The starting design was a 63-residue minibinder that laid two helices across the strands, loops and a helix of a bacterial aspartyl protease.

Target sequence: MGMTNVQLKIKNPQDPKQEYEGRFLVDSGATYTVVPADILKRLGIKPQREEEFSLADGSIIKRKVGSALYEFEGKESAAPILFGEKGDSLLLGAFTLEALGLTLNPLSRTLHQAILRM

Starting design: SELEEILDEAEAIAFDILIRLKKEVMEKVGDREERRKKYESLSKVYLKIIKELNEIYDELENQ

Modelled complex:
């Protein structure tokens, strides 16, 4: 199973000068992008709601959800962002990939069976 | 304050509508470049709404 990373920027829609650029692990099996809460708090991104997500084993978790702007190579789009735990990886989800018009390289893409969806 | 709460709620509603519209675009528009352009346009509308709400907030707080 191959690992794909993308360098991209997140911004606060309320104050787009507040930005963070990082290396995101692409997880096309996850619906939404996840970023550690401490980074989002530094950007001033506030949680707007809490949603429930089912894990592959059937258990339910709750995560805070906010709004973020994502920028990659001059393309910008707003999409949900999940508040992750401190120390978590930056995960780039399927919704954000679609919103930015990004697709995985077909030649390097392996068949990926997601065990966890968020 | 009550004003801040109303504006926070308005911004959250606007974002929810934006995401729901993007999901409709994803379902109904087959051409990838056309979808990308629509996502971009929807995001610009959302950002304009946020800017105008903030301007109204600032005017009311200066009363």
């Amino acid at each position: 199973m191959g690992m794909t990373n993308v360098q991209l920027k997140i911004k606060n829609p309320q104050d787009p000068k507040q930005e963070y650029e990082g290396r995101f692990l692409v997880d096309s099996g996850a619906t939404y992008t996840v970023v550690p809460a401490d980074i989002l708090k530094r950007l001033g991104i506030k949680p707007q709601r809490e949603e429930e997500f089912s894990l592959a084993d059937g258990s339910i978790i709750k995560r805070k959800v906010g709004s973020a702007l994502y920028e990659f190579e001059g393309k910008e789009s707003a999409a949900p962002i999940l508040f992750g735990e401190k120390g978590d990886s930056l995960l780039l989800g399927a919704f954000t990939l679609e919103a930015l018009g990004l697709t995985l390289n077909p030649l390097s893409r392996t068949l990926h069976q997601a065990i966890l969806r968020m | 304050s009550e004003l801040e709460e109303i504006l926070d709620e308005a911004e959250a509603i606007a974002f929810d509508i934006l995401i729901r519209l993007k999901k409709e675009v994803m379902e109904k528009v087959g051409d990838r470049e056309e979808r990308r352009k629509k996502y971009e346009s929807l995001s610009k509308v959302y950002l304009k709404i946020i800017k105008e709400l903030n301007e109204i907030y600032d005017e009311l707080e200066n009363q």

On the binder's first helix, Phe15 and Ile19 covered the area around target Pro80, while Lys22 and Lys23 leaned on target Phe95. The second helix ran from target Thr103 past Glu98 and Ala78 to Gln14. Every structure here, and every gain or loss in binding, was a computational estimate rather than a measurement.

## Round 1: Glu40

Binder Glu40, which only grazed target Glu76, was changed to Ile. The variant was predicted to fall far short of the starting design. It could not be placed confidently on the target, and the slight original contact did not explain why.

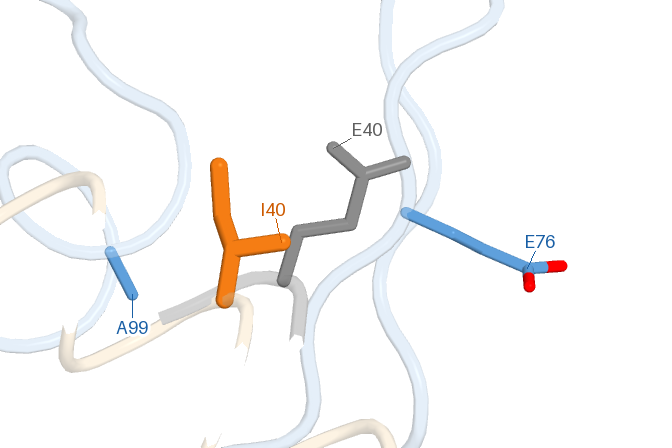
Glu40 to Ile near target Glu76 and Ala99, with the old side chain gray, the new one orange and target residues blue. Each close-up shows one of several predicted models, with close polar atoms joined by dashes; the description keeps to bonds found in a majority of the models.

## Round 2: Tyr39

Tyr39 to Arg replaced a ring that hydrogen-bonded to target Glu98 and rested against it and Ala99. Carrying Arg, the design was expected to bind far more weakly than the current lead. No reliable pose emerged, suggesting that an opposite charge near Glu98 could not replace aromatic packing.

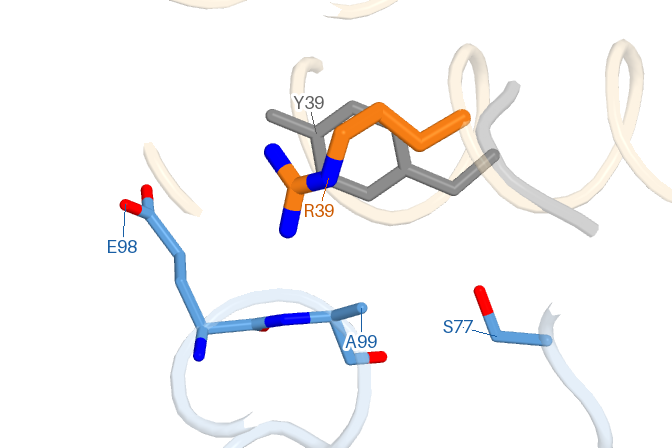
Tyr39 to Arg, with target Ser77, Glu98 and Ala99.

## Round 3: Asn54

Asn54 to Glu altered a hydrogen-bond partner of target Gln14. The modeled complex suggested tighter binding, and this variant became the current lead. Glu54 only brushed Gln14, so contacts did not explain the gain; its negative charge or greater helix preference may have helped.

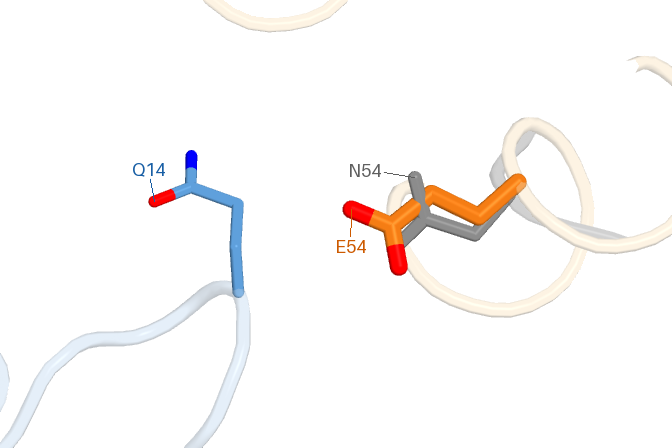
Asn54 to Glu beside target Gln14.

## Round 4: Glu27 and Glu40

Glu27 to Tyr came with Glu40 to Lys. The first glutamate had no stable target contact, and the second skimmed target Glu76. In the prediction, this looked like a far worse binder than the current lead. Its placement was uncertain, and neither substitution could be singled out, although losing Glu40 had been costly before.

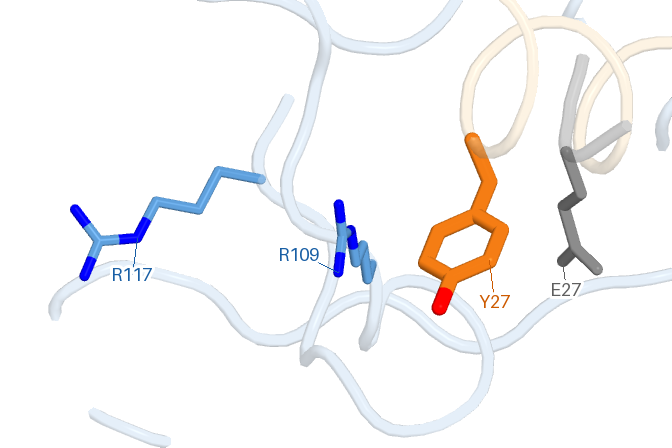
Glu27 to Tyr, with target Arg109 and Arg117.

## Round 5: Lys23

Binder Lys23, which lay against target Phe95, was changed to Phe. This was predicted to hinder binding severely. No dependable pose was found; perhaps a rigid ring could not fit where the flexible lysine had.

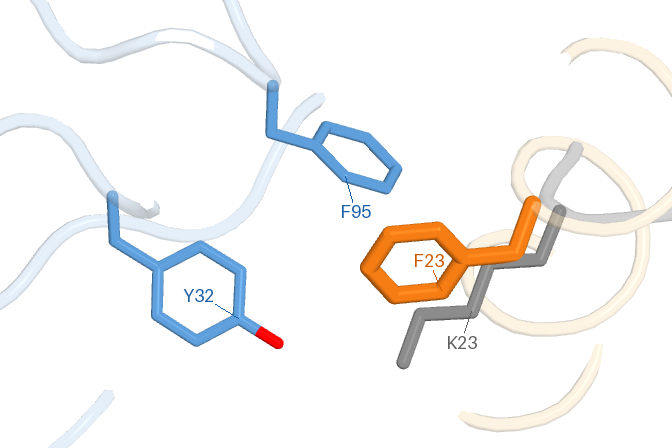
Lys23 to Phe, overlaid on the earlier pose, with target Tyr32 and Phe95.

## Round 6: Leu47 and Ile50

Leu47 to Ala and Ile50 to Leu came together. The leucine had touched target Pro13 and Leu69, and the isoleucine target Gln14. The pair was computed to underperform the current lead by a wide margin, with no convincing pose. Lost hydrophobic bulk at position 47 was a plausible cause, but was not tested alone.

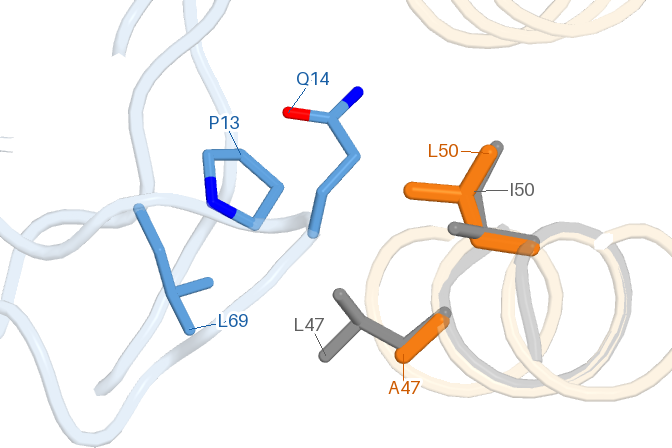
Leu47 to Ala and Ile50 to Leu, overlaid on the earlier pose, with target Pro13, Gln14 and Leu69.

## Round 7: Phe15 and Glu27

Phe15 to Asn removed a ring covering target Ser67 and Ala78 through Pro80, while Glu27 to Pro changed a residue without a steady partner. With both, the design was expected to be a much weaker binder than the current lead. It had no trustworthy pose, which lost packing, a proline-disrupted helix or both might explain.

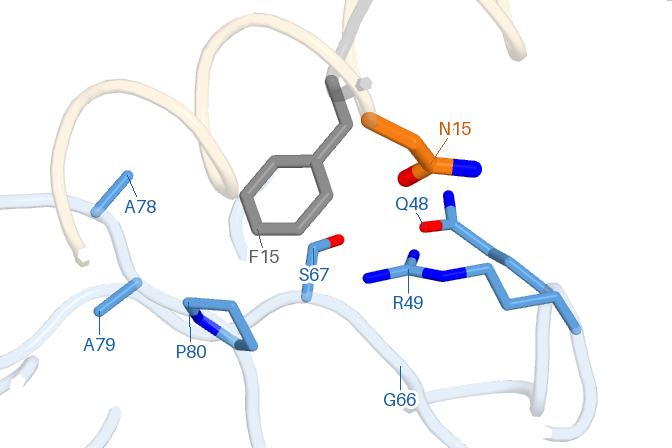
Phe15 to Asn, overlaid on the earlier pose, with target residues including Ser67, Ala78 and Pro80.

## Round 8: Leu21

Leu21 to Lys changed a binder residue with no lasting target contact. Modeling suggested much looser binding than the current lead's and left the pose unresolved. The leucine may have supported the binder's own fold, a role poorly suited to a charged side chain.

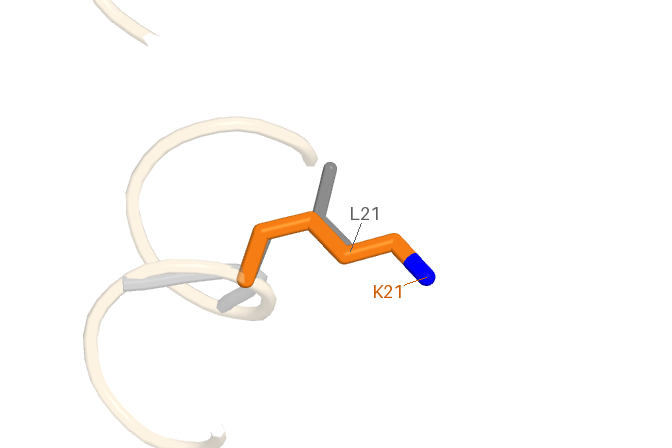
Leu21 to Lys, overlaid on the earlier pose, with no target residue near enough to draw.

## Round 9: Glu54

Binder Glu54, in light contact with target Gln14, was changed to His. The variant looked like a worse binder than the current lead in the prediction. His54 touched Gln14 just as lightly, so charge or helix preference seemed a likelier cause than contact.

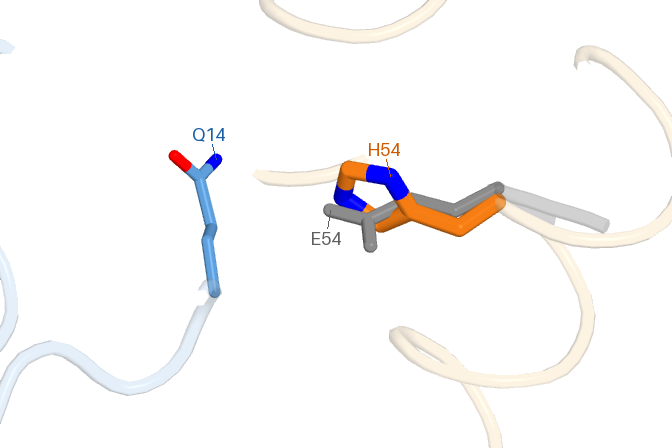
Glu54 to His beside target Gln14.

## Round 10: Glu33 and Glu54

Glu33 to Arg and Glu54 to Arg reversed two binder charges, the first without a regular partner and the second grazing target Gln14. Together they were predicted to hinder binding. Neither arginine held a target contact, although binder Lys23 gained a hydrogen bond to target Tyr32. The result fitted a preference for Glu54 without isolating it.

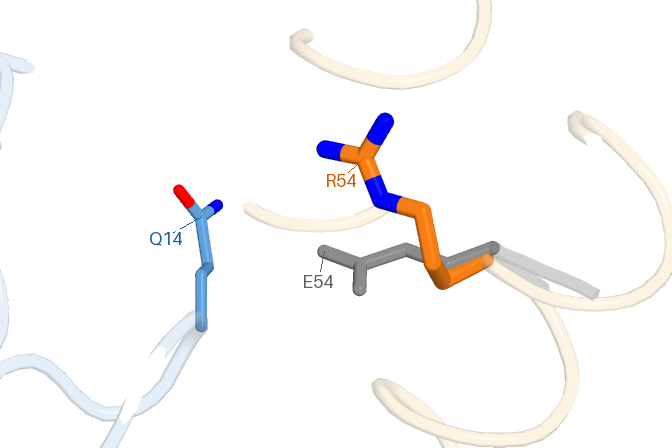
Glu54 to Arg near target Gln14.

## Round 11: Lys22 and Arg36

Lys22 to Leu was paired with Arg36 to His. The lysine had hydrogen-bonded to target Ser77 and the Ala78 backbone and touched Phe95; the arginine had rested on target Lys75 and Gly101. The pair was predicted to outperform the current lead and was carried forward.

The pose shifted. Leu22 settled against target Pro80 and Phe95, while His36 hydrogen-bonded to the backbone of target Glu98 and Gly101 and touched Leu100 and Gly101. Binder Phe15 traded target Ala79 for Gln48, Arg49 and Val65, while binder Ala12 and Ile19 lost their packing against target Gln48 and Phe95, respectively. Better hydrophobic fit and the new backbone bonds may both have contributed.

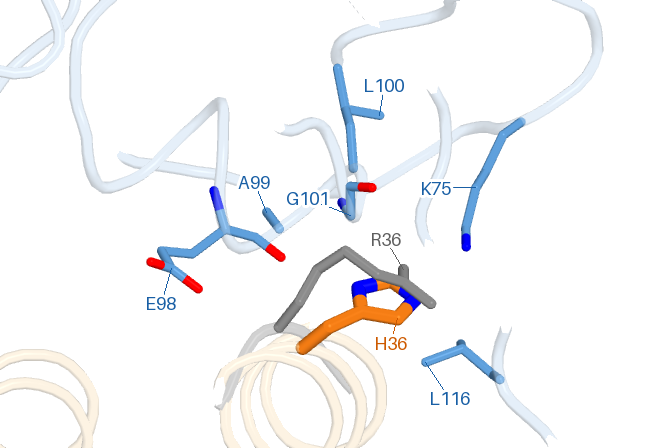
Arg36 to His, with the old binder overlaid on the new pose, near target Lys75, Glu98, Leu100 and Gly101.

## Round 12: Glu33

Binder Glu33, still without a steady target partner, was changed to Leu. Carrying it, the design was expected to bind far more weakly than the current lead. No reliable placement emerged, and contacts offered no explanation.

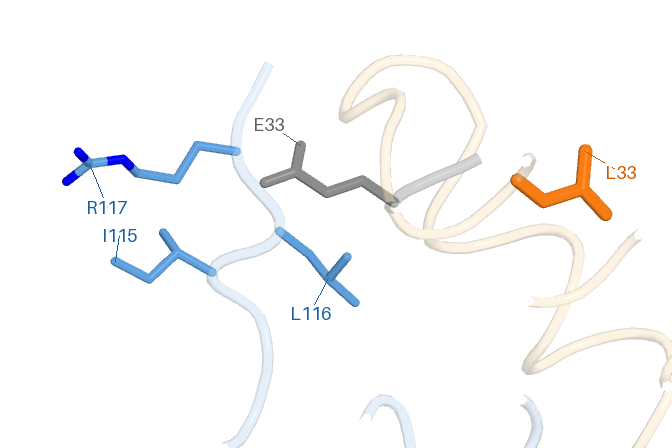
Glu33 to Leu, overlaid on the earlier pose, with target Ile115, Leu116 and Arg117.

## Round 13: Glu33 and His36

Glu33 to Met changed that same unpartnered position, while His36 to Val replaced the residue bonded to the backbone of target Glu98 and Gly101. The modeled complex suggested much looser binding than the current lead's. Val36 kept only its packing against Gly101, Met33 found no stable partner, and the backbone of binder Glu11 gained a hydrogen bond to target Gln48. Valine's side chain cannot hydrogen-bond, but losing Glu33 could also have been responsible.

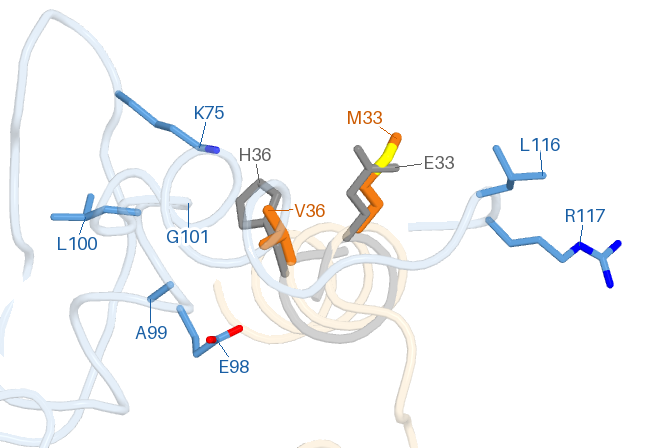
His36 to Val and Glu33 to Met, with target residues including Glu98, Gly101, Leu116 and Arg117.

## Round 14: Ile19

Ile19 to Val trimmed one carbon from a side chain lying against target Arg49 and Pro80. In the prediction it looked like a far better binder, and it became the current lead. Val19 kept the same partners, so contacts did not explain the gain; the smaller group may have fitted more comfortably.

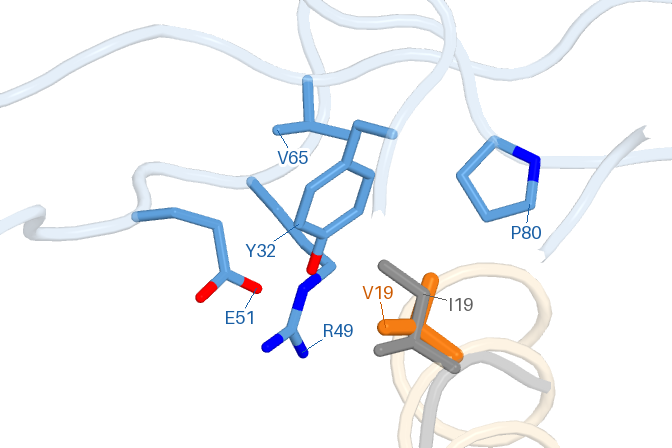
Ile19 to Val, with target residues including Arg49, Val65 and Pro80.

## Round 15: Glu11

Binder Glu11, hydrogen-bonded to target Gln14, was changed to Lys. This was computed to hinder binding greatly. Lys11 bonded to Gln14 and packed against it too, but binder Asp8 lost its salt bridge to target Lys46, and binder Tyr46 lost its packing against target Ala78. The charge reversal may have unsettled the surrounding interface.

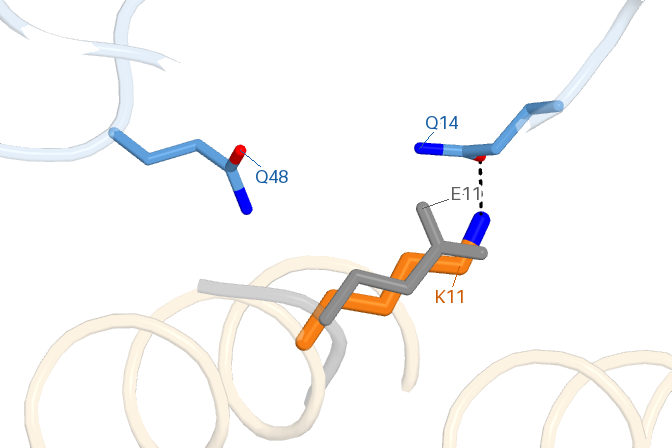
Glu11 to Lys, with target Gln14 and Gln48.

## Round 16: Val19 and His36

Val19 to Ile and His36 to Arg restored two starting residues. The valine had touched target Arg49 and Pro80, and the histidine had hydrogen-bonded to target Lys75 and the Glu98 and Gly101 backbone. The predicted standing was far below the current lead. Ile19 kept both partners, Arg36 merely rested on Gly101, and binder Arg32 lost target Thr103. The missing hydrogen bonds may have mattered, though round 14 suggested that Ile19 alone could cause a large drop.

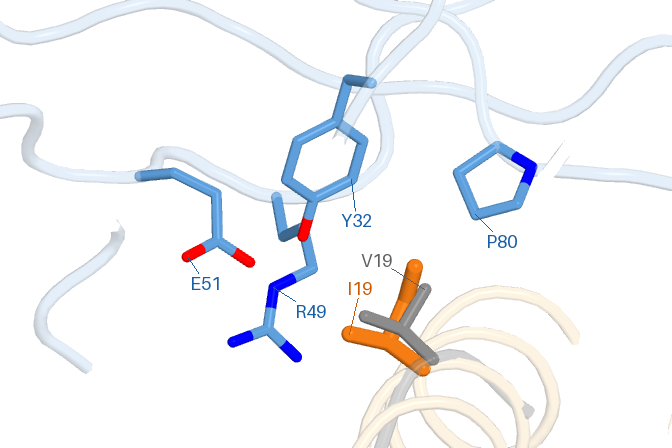
Val19 to Ile, with target Tyr32, Arg49, Glu51 and Pro80.

## Round 17: Ala12

Binder Ala12, which only skimmed target Gln48, was changed to Pro. With it, the design was expected to be a far weaker binder than the current lead. Pro12 still brushed Gln48, and binder Tyr46 and Glu54 gained hydrogen bonds to target Gln48 and Gln14. However, binder Asp8, Ser43 and Tyr46 lost their polar links to target Lys46, Ser77 and Ser67, respectively, possibly because proline distorted the first helix.

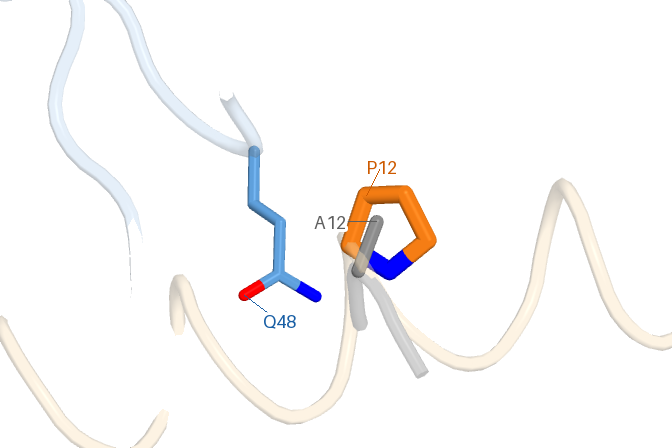
Ala12 to Pro beside target Gln48.

## The resulting design

The best design came from round 14 and was predicted to bind far better than the start, with a confidently modeled interface. It carried Ile19 to Val, Lys22 to Leu, Arg36 to His and Asn54 to Glu.

Final design: SELEEILDEAEAIAFDILVRLLKEVMEKVGDREERHKKYESLSKVYLKIIKELEEIYDELENQ

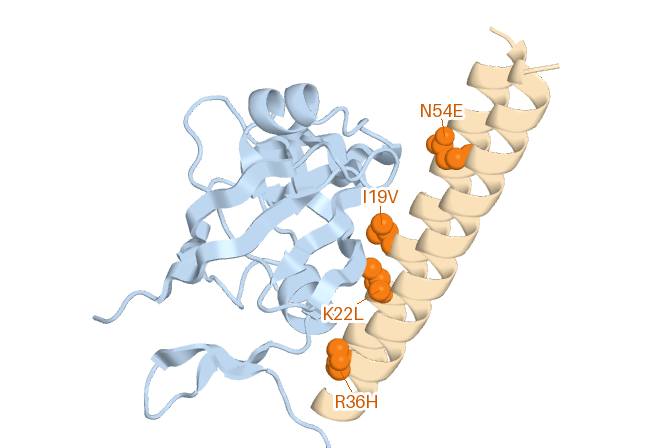
The final complex, with the target pale blue, the binder pale orange and side chains that differ from the start as orange spheres.

The predictions favored a hydrophobic stripe on the binder's first helix: aromatic Phe15 and compact Val19 around target Arg49 and Pro80, then Leu22 and Met26 against target Phe95. Beside it, binder Asp8, Asp16 and Lys23 formed salt bridges with target Lys46, Arg49 and Glu51, and binder Glu11 hydrogen-bonded to target Gln14.

On the second helix, the favored design placed aromatic Tyr39 on target Phe95, Glu98 and Ala99, and bulky Tyr46 and Leu47 around target Ala78. Binder His36 and Ser43 supplied hydrogen bonds to the target's backbone, and Glu was the best residue tried at binder position 54. His36 and Leu22 arrived together, so neither earned separate credit.

The predictions argued against proline in the first helix, Lys at binder position 11, the larger Ile at 19, Phe at 23 and Arg at 39. They also favored keeping binder Leu21, Glu33 and Glu40, where single substitutions were costly despite little or no contact with the target.